# Antibody swaps against an ArsR transcriptional regulator

The target is an ArsR transcriptional regulator from a mine drainage metagenome: MEELADIIYATTMSEKKLEEYEEEIKKMIVPGEGVFLGDVTDKLKFSQTLLRGLIRRSSSLTIKGYKIDLVQES

The starting antibody Fv, numbered sequentially along each chain, is: VH: EVQLVQSGAEVKKPGESLKISCRGSGYTFTSHAIGWVRQMPGKGLEWMGIIILKISDTRYSPSFQGQVTISADKSINTAYLQWSSLKASDTAMYYCARLDVYGGRLKFSYAYWGQGTLVTVSS VL: DIQMTQSPSSLSASVGDRVTITCRASQSSKYGLNWYQQKPGKTPKLLIYAADKLQSGVPSRFSGSGSGTDFTLTISSLQPEDFATYYCQQLGSSSTFSFGQGTKVEIK

Computed backbone of the complex, before any changes:
């Protein structure tokens, strides 16, 4: 289930590539609701492992339950 | 320039412990994985395992699971390969190599290699 | 896990010969196949990545091809410095890297 390739890619990609994916995910976020993990994995053709690995590196995105949302300032 | 510098050759007896090192420089050490490769005398390359430095996660070839320990000290940009009890059959050259990702998530190669550490285990 | 079998295990050739080495995977993988060169007493050197991409600094007489389970390394005109052992390598779908057993290219 958890593939080494996905873990490697999530942890070793450049900051620039991470930012590109972050921007793509942000375009999918519904204000006040976020976006389902499954919708993001389907759109970007990611595994759950890859997506969770990317979000763990992000300072602007977070996972709450089954959704991704922007990190709250307040 | 990217460099991987390994610790020097070792001559050991069966049953002794050993920890060899691979120090990376010229890049952000934790931004890459480090793999370990064995080459027994006169034989081919065998992938032993890998450490994903950003998260300190290790994966082993089934042939080496439980036989060696891969670890790192990120504060000194160094990965390690370790045996708790060496055997004569551990006599080999050991390489570390940096894993690079090219052109997306499906292309992986070892473009940078350490110079090798010769380990000789004999009575 | 994926097993990589190279053919031939060894060959003898003359300077100027065209040399072809094959690598067969036990199953198809979505990951690119790499080729490495190792000269006696030296560290391995990446030649080809992603089946057909030439690594920086590698002479153009080296080329790679293939997909699925069948891959080929070709040296169009063998040079004295090309006498070495060549290895294919690929990431398998089950999370291990595998090397072929190697092909030794010797001077005739």
């Amino acid at each position: 289930m958890e593939e080494l390739a996905d873990i490697i890619y999530a942890t070793t990609m450049s900051e620039k590539k991470l930012e590109e994916y972050e921007e793509e995910i942000k375009k999918m976020i519904v204000p006040g609701e976020g976006v389902f993990l499954g919708d993001v994995t389907d759109k970007l053709k990611f595994s759950q492992t890859l997506l969770r690995g990317l979000i763990r590196r992000s300072s602007s995105l977070t996972i709450k339950g089954y959704k991704i949302d922007l990190v709250q300032e307040s | 320039e990217v460099q991987l510098v390994q610790s020097g050759a070792e001559v050991k007896k069966p049953g002794e412990s050993l920890k060899i090192s691979c120090r990376g420089s010229g890049y952000t050490f934790t931004s890459h994985a480090i793999g370990w490769v064995r080459q027994m005398p006169g034989k081919g390359l065998e992938w032993m395992g890998i450490i994903i430095l950003k998260i300190s996660d290790t994966r082993y070839s089934p042939s080496f699971q439980g036989q060696v320990t891969i670890s790192a000290d990120k504060s000194i940009n160094t990965a390690y390969l370790q045996w708790s009890s060496l055997k004569a059959s551990d006599t080999a050259m050991y390489y570390c190599a940096r894993l690079d990702v090219y052109g997306g998530r499906l292309k992986f190669s070892y473009a940078y290699w350490g110079q090798g550490t010769l380990v000789t285990v004999s009575s | 896990d994926i097993q990589m079998t190279q053919s031939p295990s060894s060959l003898s050739a003359s300077v100027g010969d065209r040399v072809t080495i094959t690598c067969r995977a036990s199953q198809s993988s979505k990951y690119g196949l790499n080729w490495y060169q190792q000269k006696p007493g030296k560290t391995p050197k990446l030649l080809i990545y992603a089946a057909d991409k030439l690594q920086s600094g590698v002479p153009s007489r080296f080329s790679g091809s293939g997909s699925g389970t069948d891959f080929t390394l070709t040296i169009s005109s063998l040079q004295p410095e090309d006498f070495a052992t060549y290895y294919c390598q690929q990431l398998g779908s089950s999370s291990t890297f595998s090397f072929g057993q190697g092909t030794k290219v010797e001077i005739k």

All structures and binding effects here are computed, not measured.

## Heavy-chain I50W

Scoring heavy-chain I50W suggests poorer binding to the target. In the parent, this CDR-H2 isoleucine rests against target L4. With tryptophan, the model cannot place the antibody reliably, so there are no new contacts to compare. The large ring may simply not fit, and the parent keeps I50.

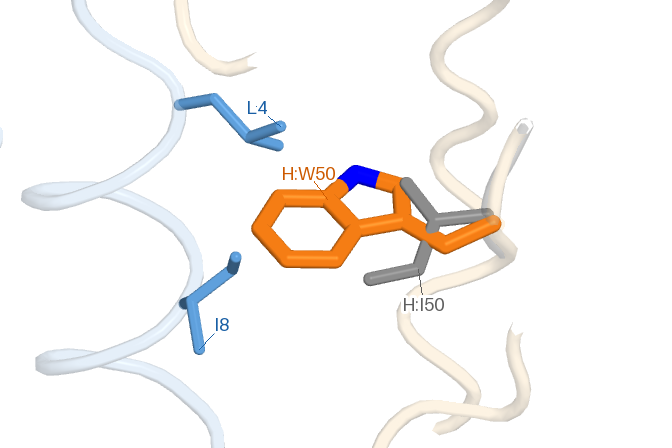
Heavy-chain I50W laid onto the parent's pose near target L4 and I8, with the old side chain in gray, the new one in orange and target residues in blue. Each close-up shows one of several predicted models, with close polar atoms joined by dashes; the discussion ignores those that don't recur across predictions.

## Heavy-chain G104Y

With heavy-chain G104Y applied, binding should stay about the same. The CDR-H3 glycine only grazes target Y9, and the tyrosine merely brushes Y9 and Y21. A big aromatic side chain seems to add little without a surface to settle against. The swap is not kept.

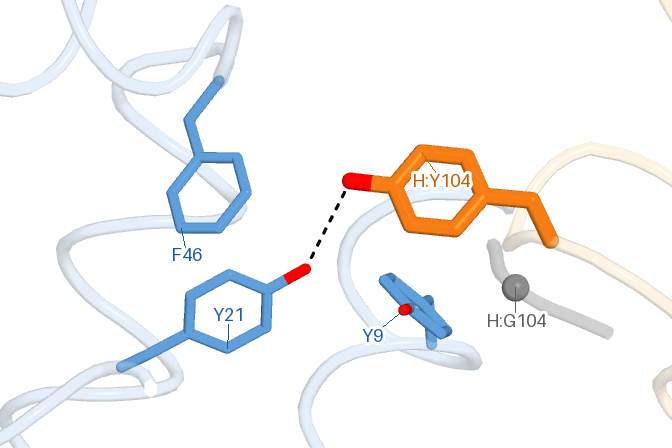
Heavy-chain G104Y with target Y9, Y21 and F46.

## Heavy-chain K54R

The prediction for heavy-chain K54R is an improvement. Both side chains lie against target T11 and R57 from CDR-H2, despite sharing R57's positive charge. Arginine adds a hydrogen bond to the T11 backbone, and its flat guanidinium group may make a better neighbor for another arginine.

Nearby contacts shift too: heavy-chain R105 trades target F46 for L50, heavy-chain R59 leaves target L4, and heavy-chain V101 leaves target Y9. This candidate becomes the parent.

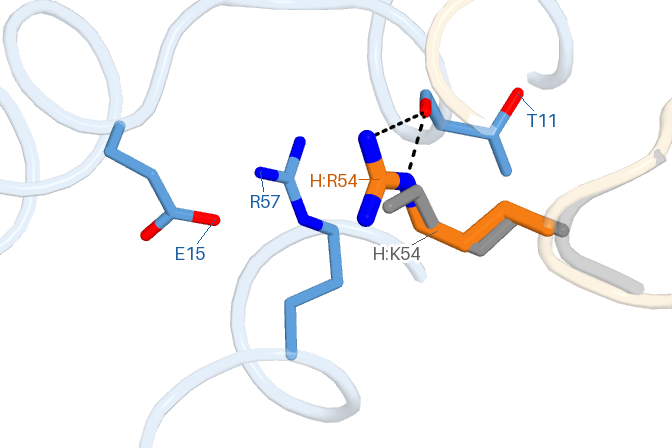
Heavy-chain K54R with target T11, E15 and R57.

## Heavy-chain A33P

Scoring heavy-chain A33P points to better binding. The CDR-H1 alanine hardly reaches target T12, whereas proline sits against it. Heavy-chain H32 and V101 also close in on T12, though heavy-chain I50 loses target L4. Proline's ring plausibly fills a small gap while steadying the loop. P33 is carried forward alongside R54.

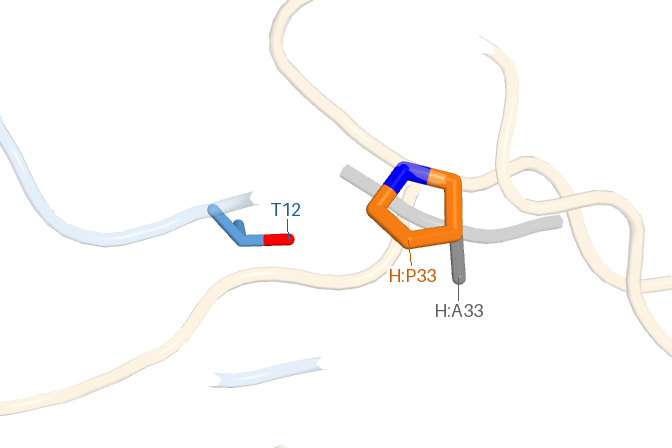
Heavy-chain A33P with target T12.

## Heavy-chain R54K

When heavy-chain R54K restores the lysine, binding should weaken. This time lysine makes the hydrogen bond to the target T11 backbone too, so that bond alone cannot explain arginine's advantage. It no longer rests against target R57, yet its charge stays close. Both comparisons fit the idea that arginine copes better beside R57, and R54 stays.

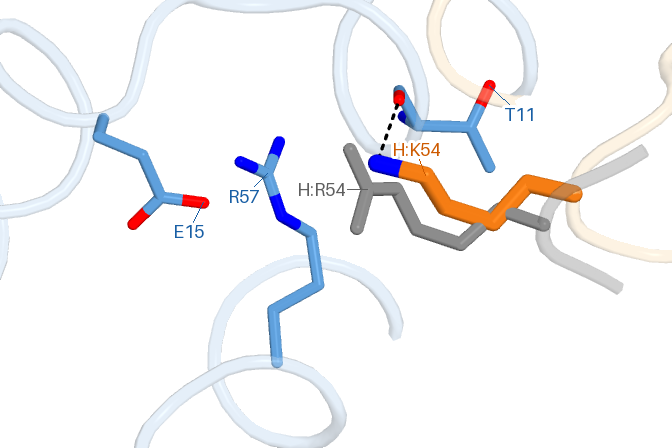
Heavy-chain R54K with target T11, E15 and R57.

## Heavy-chain R105S, L106R and F108Y

Together, heavy-chain R105S, L106R and F108Y are a predicted improvement. In this parent, R105 has no stable contact with the target, and neither does the serine replacing it. L106 only skims target A5, while arginine hydrogen-bonds to the A5 backbone, forms a salt bridge with target D6 and lies against target Y9.

Heavy-chain Y108 keeps phenylalanine's contacts with target A5 and I8 and adds its own hydrogen bond to the A5 backbone. Light-chain Y31 also gains a hydrogen bond to target E2. Polar groups appear to suit this acidic stretch, but the candidate cannot show which CDR-H3 swap deserves credit. All three enter the parent.

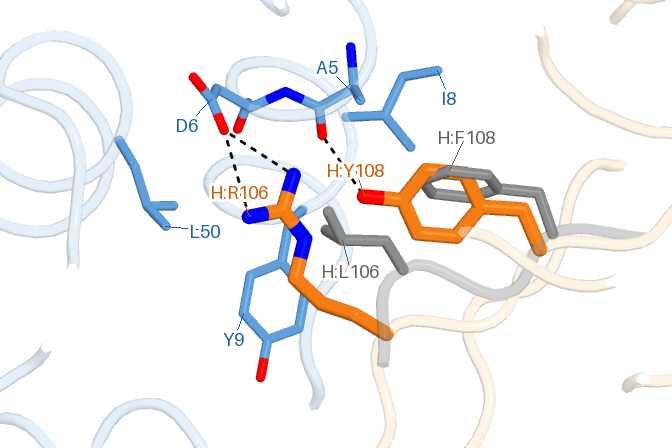
Heavy-chain F108Y and L106R with target A5, D6, I8, Y9 and L50.

## Heavy-chain I52L and I55Y with light-chain S93R

Scoring heavy-chain I52L and I55Y with light-chain S93R suggests poorer binding. Leucine at heavy-chain 52 keeps target I7 but trades T11 for I8. Tyrosine at heavy-chain 55 keeps target T11, reaches R56 and R57, and hydrogen-bonds to the R56 backbone. Light-chain 93 stays at the fringe of target M1 and E2.

Among other shifts, heavy-chain D57 gains a salt bridge with target R56 and heavy-chain V101 loses target Y9. The richer contacts do not explain the decline, and no single swap can be blamed. None is kept.

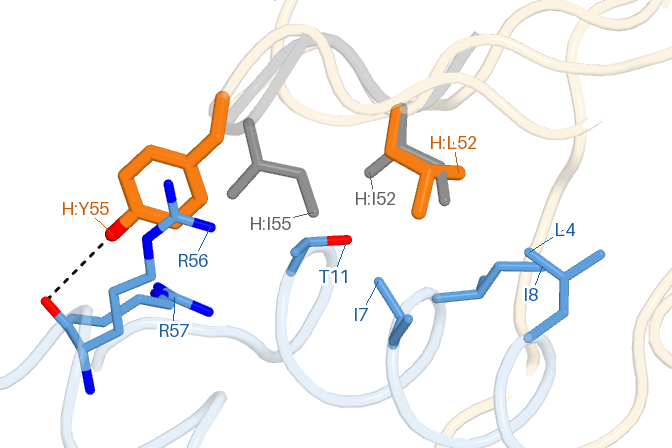
Heavy-chain I52L and I55Y with target L4, I7, I8, T11, R56 and R57.

## Heavy-chain I55V and R59Y with light-chain S95P

When heavy-chain I55V and R59Y are combined with light-chain S95P, binding should weaken. The valine still meets target T11. Heavy-chain R59's salt bridge with target E3 gives way to tyrosine contacts with target L4 and I7. Light-chain S95 sits against L4, but proline only grazes it and target M1. The lost charge pair or the looser CDR-L3 contact could be responsible, and the parent stands.

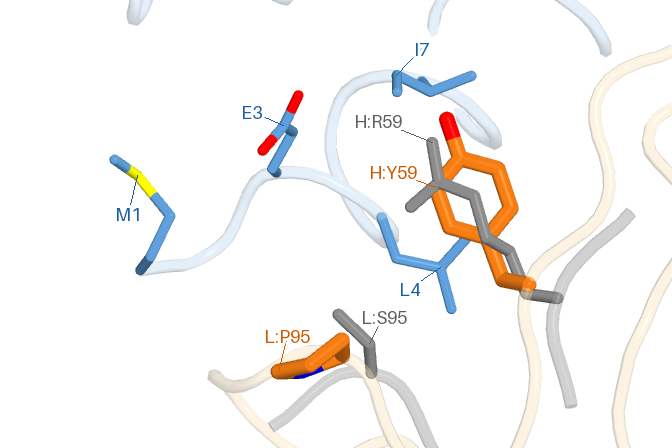
Heavy-chain R59Y and light-chain S95P with target M1, E3, L4 and I7.

## Heavy-chain R106H

Heavy-chain R106H is a predicted setback. Histidine keeps the contact with target Y9 but loses both the salt bridge to D6 and the hydrogen bond to the A5 backbone. Heavy-chain R59 regains target L4, apparently without making up the difference. Histidine is shorter and mostly uncharged, which suggests that reach and positive charge matter here. R106 stays.

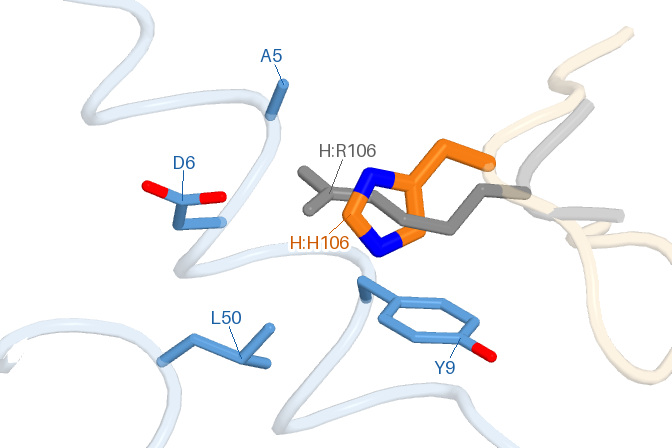
Heavy-chain R106H with target A5, D6, Y9 and L50.

## Light-chain Y31H

Scoring light-chain Y31H suggests essentially unchanged binding. Like tyrosine, histidine at this CDR-L1 position hydrogen-bonds to target E2 and rests against A5. Heavy-chain R106 loses its bond to the A5 backbone at no evident cost, hinting that its salt bridge matters more. The parent keeps Y31.

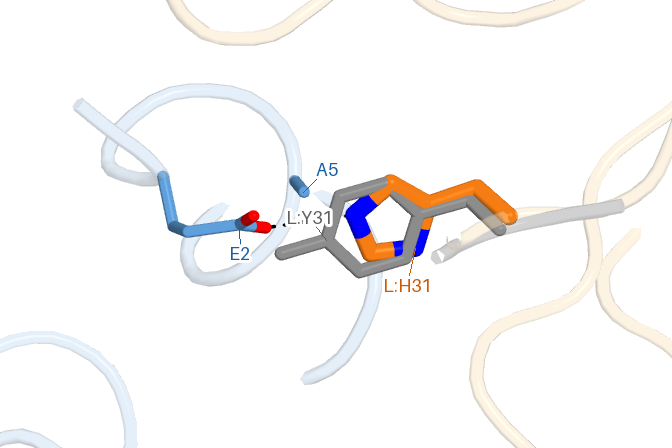
Light-chain Y31H with target E2 and A5.

## Heavy-chain L99M

With heavy-chain L99M applied, binding should hold roughly steady. Leucine sits against target I8 from the base of CDR-H3, while methionine only brushes I8 and T12. A flexible hydrophobic side chain of similar size seems acceptable even with lighter contact. The swap is not carried forward.

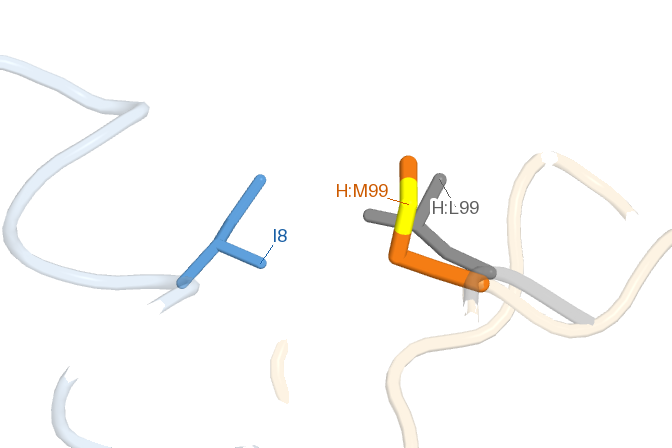
Heavy-chain L99M with target I8.

## Light-chain S95N

Light-chain S95N comes out as a neutral change in the prediction. Asparagine keeps serine's contact with target L4 and adds a hydrogen bond to its backbone. The backbone of heavy-chain G103 also bonds to target Y9. These additions bring no clear gain, perhaps because they replace similar bonds to water. S95 remains.

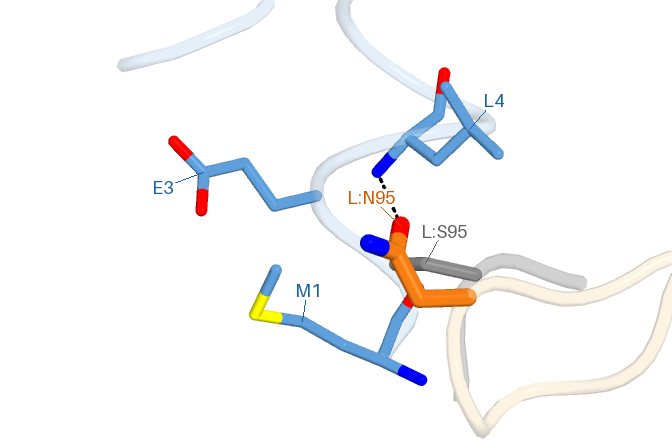
Light-chain S95N with target M1, E3 and L4.

## Light-chain Y31F

Scoring light-chain Y31F indicates about the same binding. Without the hydroxyl, the hydrogen bond to target E2 disappears, but the ring lies against E2 and A5. Light-chain S95 picks up a bond to the target L4 backbone. Taken with the histidine result, this suggests that a ring beside A5 is enough and the E2 bond is optional. The parent is unchanged.

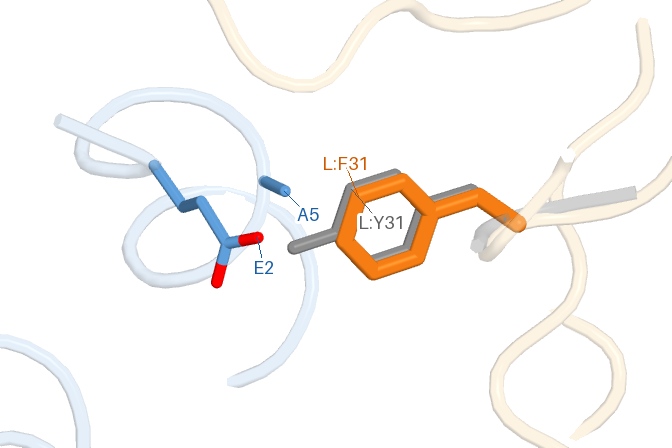
Light-chain Y31F with target E2 and A5.

## Heavy-chain I52F with light-chain Y31W and S93T

When heavy-chain I52F joins light-chain Y31W and S93T, binding should weaken. The phenylalanine adds target L4 and I8 to isoleucine's contacts with I7 and T11. The tryptophan covers target E2 and A5 without the hydrogen bond, and threonine, like serine, scarcely meets target M1 and E2.

Around them, heavy-chain W47 gains target L4 and heavy-chain I55 gains target R56. However, heavy-chain R54 loses target T11 packing, heavy-chain V101 loses target Y9, and light-chain S95 loses L4. The larger rings may push their neighbors out of place, though neither is tested alone. All three swaps are dropped.

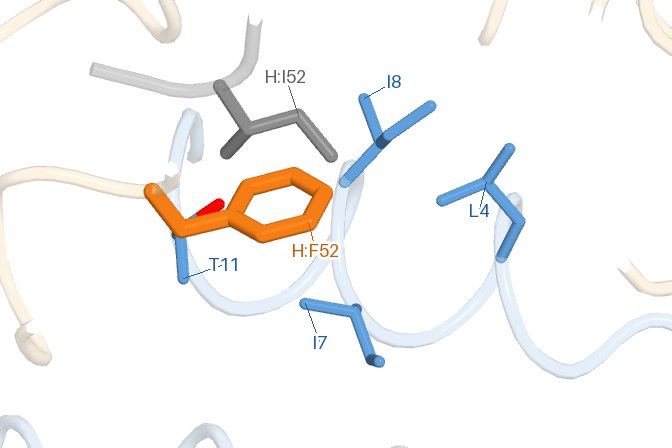
Heavy-chain I52F with target L4, I7, I8 and T11.

## Heavy-chain L99F

Heavy-chain L99F is predicted to be a large setback. Phenylalanine still touches target I8, but its surroundings rearrange. Heavy-chain I52, R54 and V101 lose their packing against target T11, R57 and T12, respectively. New contacts, including heavy-chain P33 with target I8 and heavy-chain R106 with the target K45 backbone, do not appear to compensate. Since methionine is tolerated, the likely problem is a rigid ring wedging into a tight space. L99 stays.

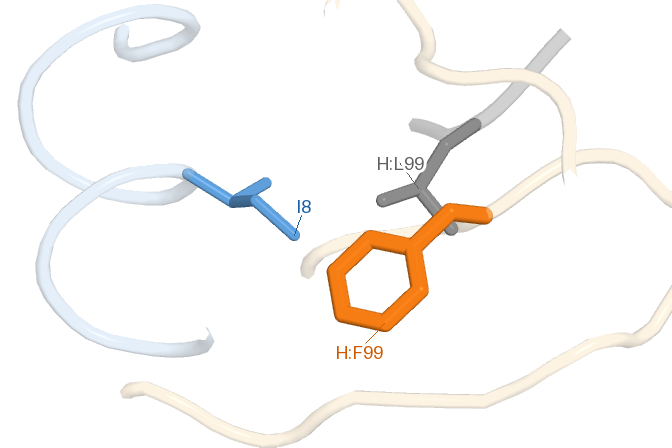
Heavy-chain L99F with target I8.

## Heavy-chain Y108D

Scoring heavy-chain Y108D suggests much poorer binding. Tyrosine covers target A5 and I8 and bonds to the A5 backbone, whereas aspartate makes no lasting contact. Heavy-chain I52 also loses target I7, and heavy-chain R54 loses its packing against target T11 and R57. Fresh contacts form with target L4 and D6, but a short, charged side chain is probably a poor replacement for a ring on this hydrophobic patch. Y108 stays.

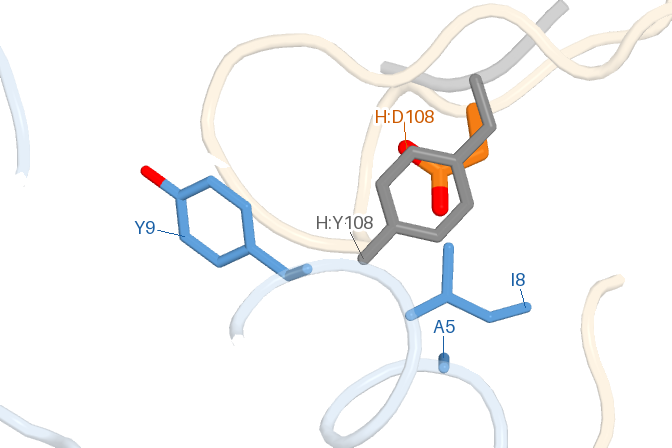
Heavy-chain Y108D with target A5, I8 and Y9.

## The resulting design

The best design carries heavy-chain A33P, K54R, R105S, L106R and F108Y, with the light chain unchanged. It is predicted to bind far better than the start, with moderate confidence in the modelled interface.

Its sequence is: VH: EVQLVQSGAEVKKPGESLKISCRGSGYTFTSHPIGWVRQMPGKGLEWMGIIILRISDTRYSPSFQGQVTISADKSINTAYLQWSSLKASDTAMYYCARLDVYGGSRKYSYAYWGQGTLVTVSS VL: DIQMTQSPSSLSASVGDRVTITCRASQSSKYGLNWYQQKPGKTPKLLIYAADKLQSGVPSRFSGSGSGTDFTLTISSLQPEDFATYYCQQLGSSSTFSFGQGTKVEIK

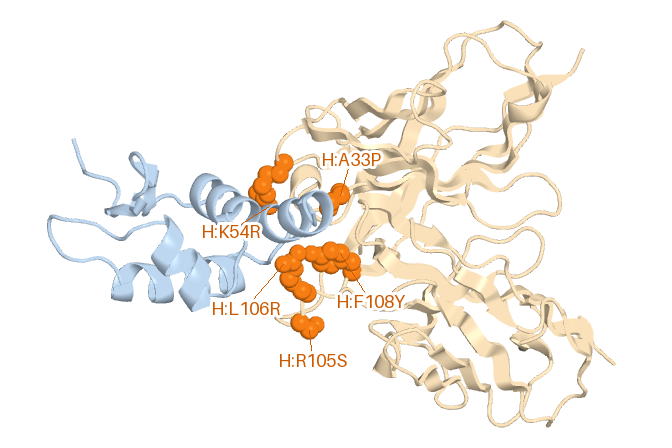
The whole final complex, with the target in pale blue, the antibody in pale orange and side chains that differ from the start as orange spheres.

## What this target wants from a binder

The predictions favor a close fit along the target's N-terminal helix. Target A5 and I8 call for an aromatic ring at heavy-chain 108, and I8 suits leucine or methionine at heavy-chain 99. Light-chain L91 and F97 complete that hydrophobic surface, while tyrosine, histidine and phenylalanine serve about equally at light-chain 31. Further along, compact heavy-chain P33, I52, I55 and V101 cover target I7, Y9, T11 and T12.

Around this core, the predictions favor arginine at heavy-chain 106, where it reaches target D6, and at heavy-chain 54, beside target T11 and R57. Heavy-chain R59 pairs with target E3, although its value is never isolated.

The swaps to avoid are large rings at heavy-chain 50 and 99, aspartate at heavy-chain 108, and histidine in place of heavy-chain R106. Changes at heavy-chain 52 and 55 fare poorly too, but only in combinations. Extra contacts at heavy-chain 104 or light-chain 95 bring no clear predicted benefit, so the models favor keeping the helix snugly seated over simply touching more of the target.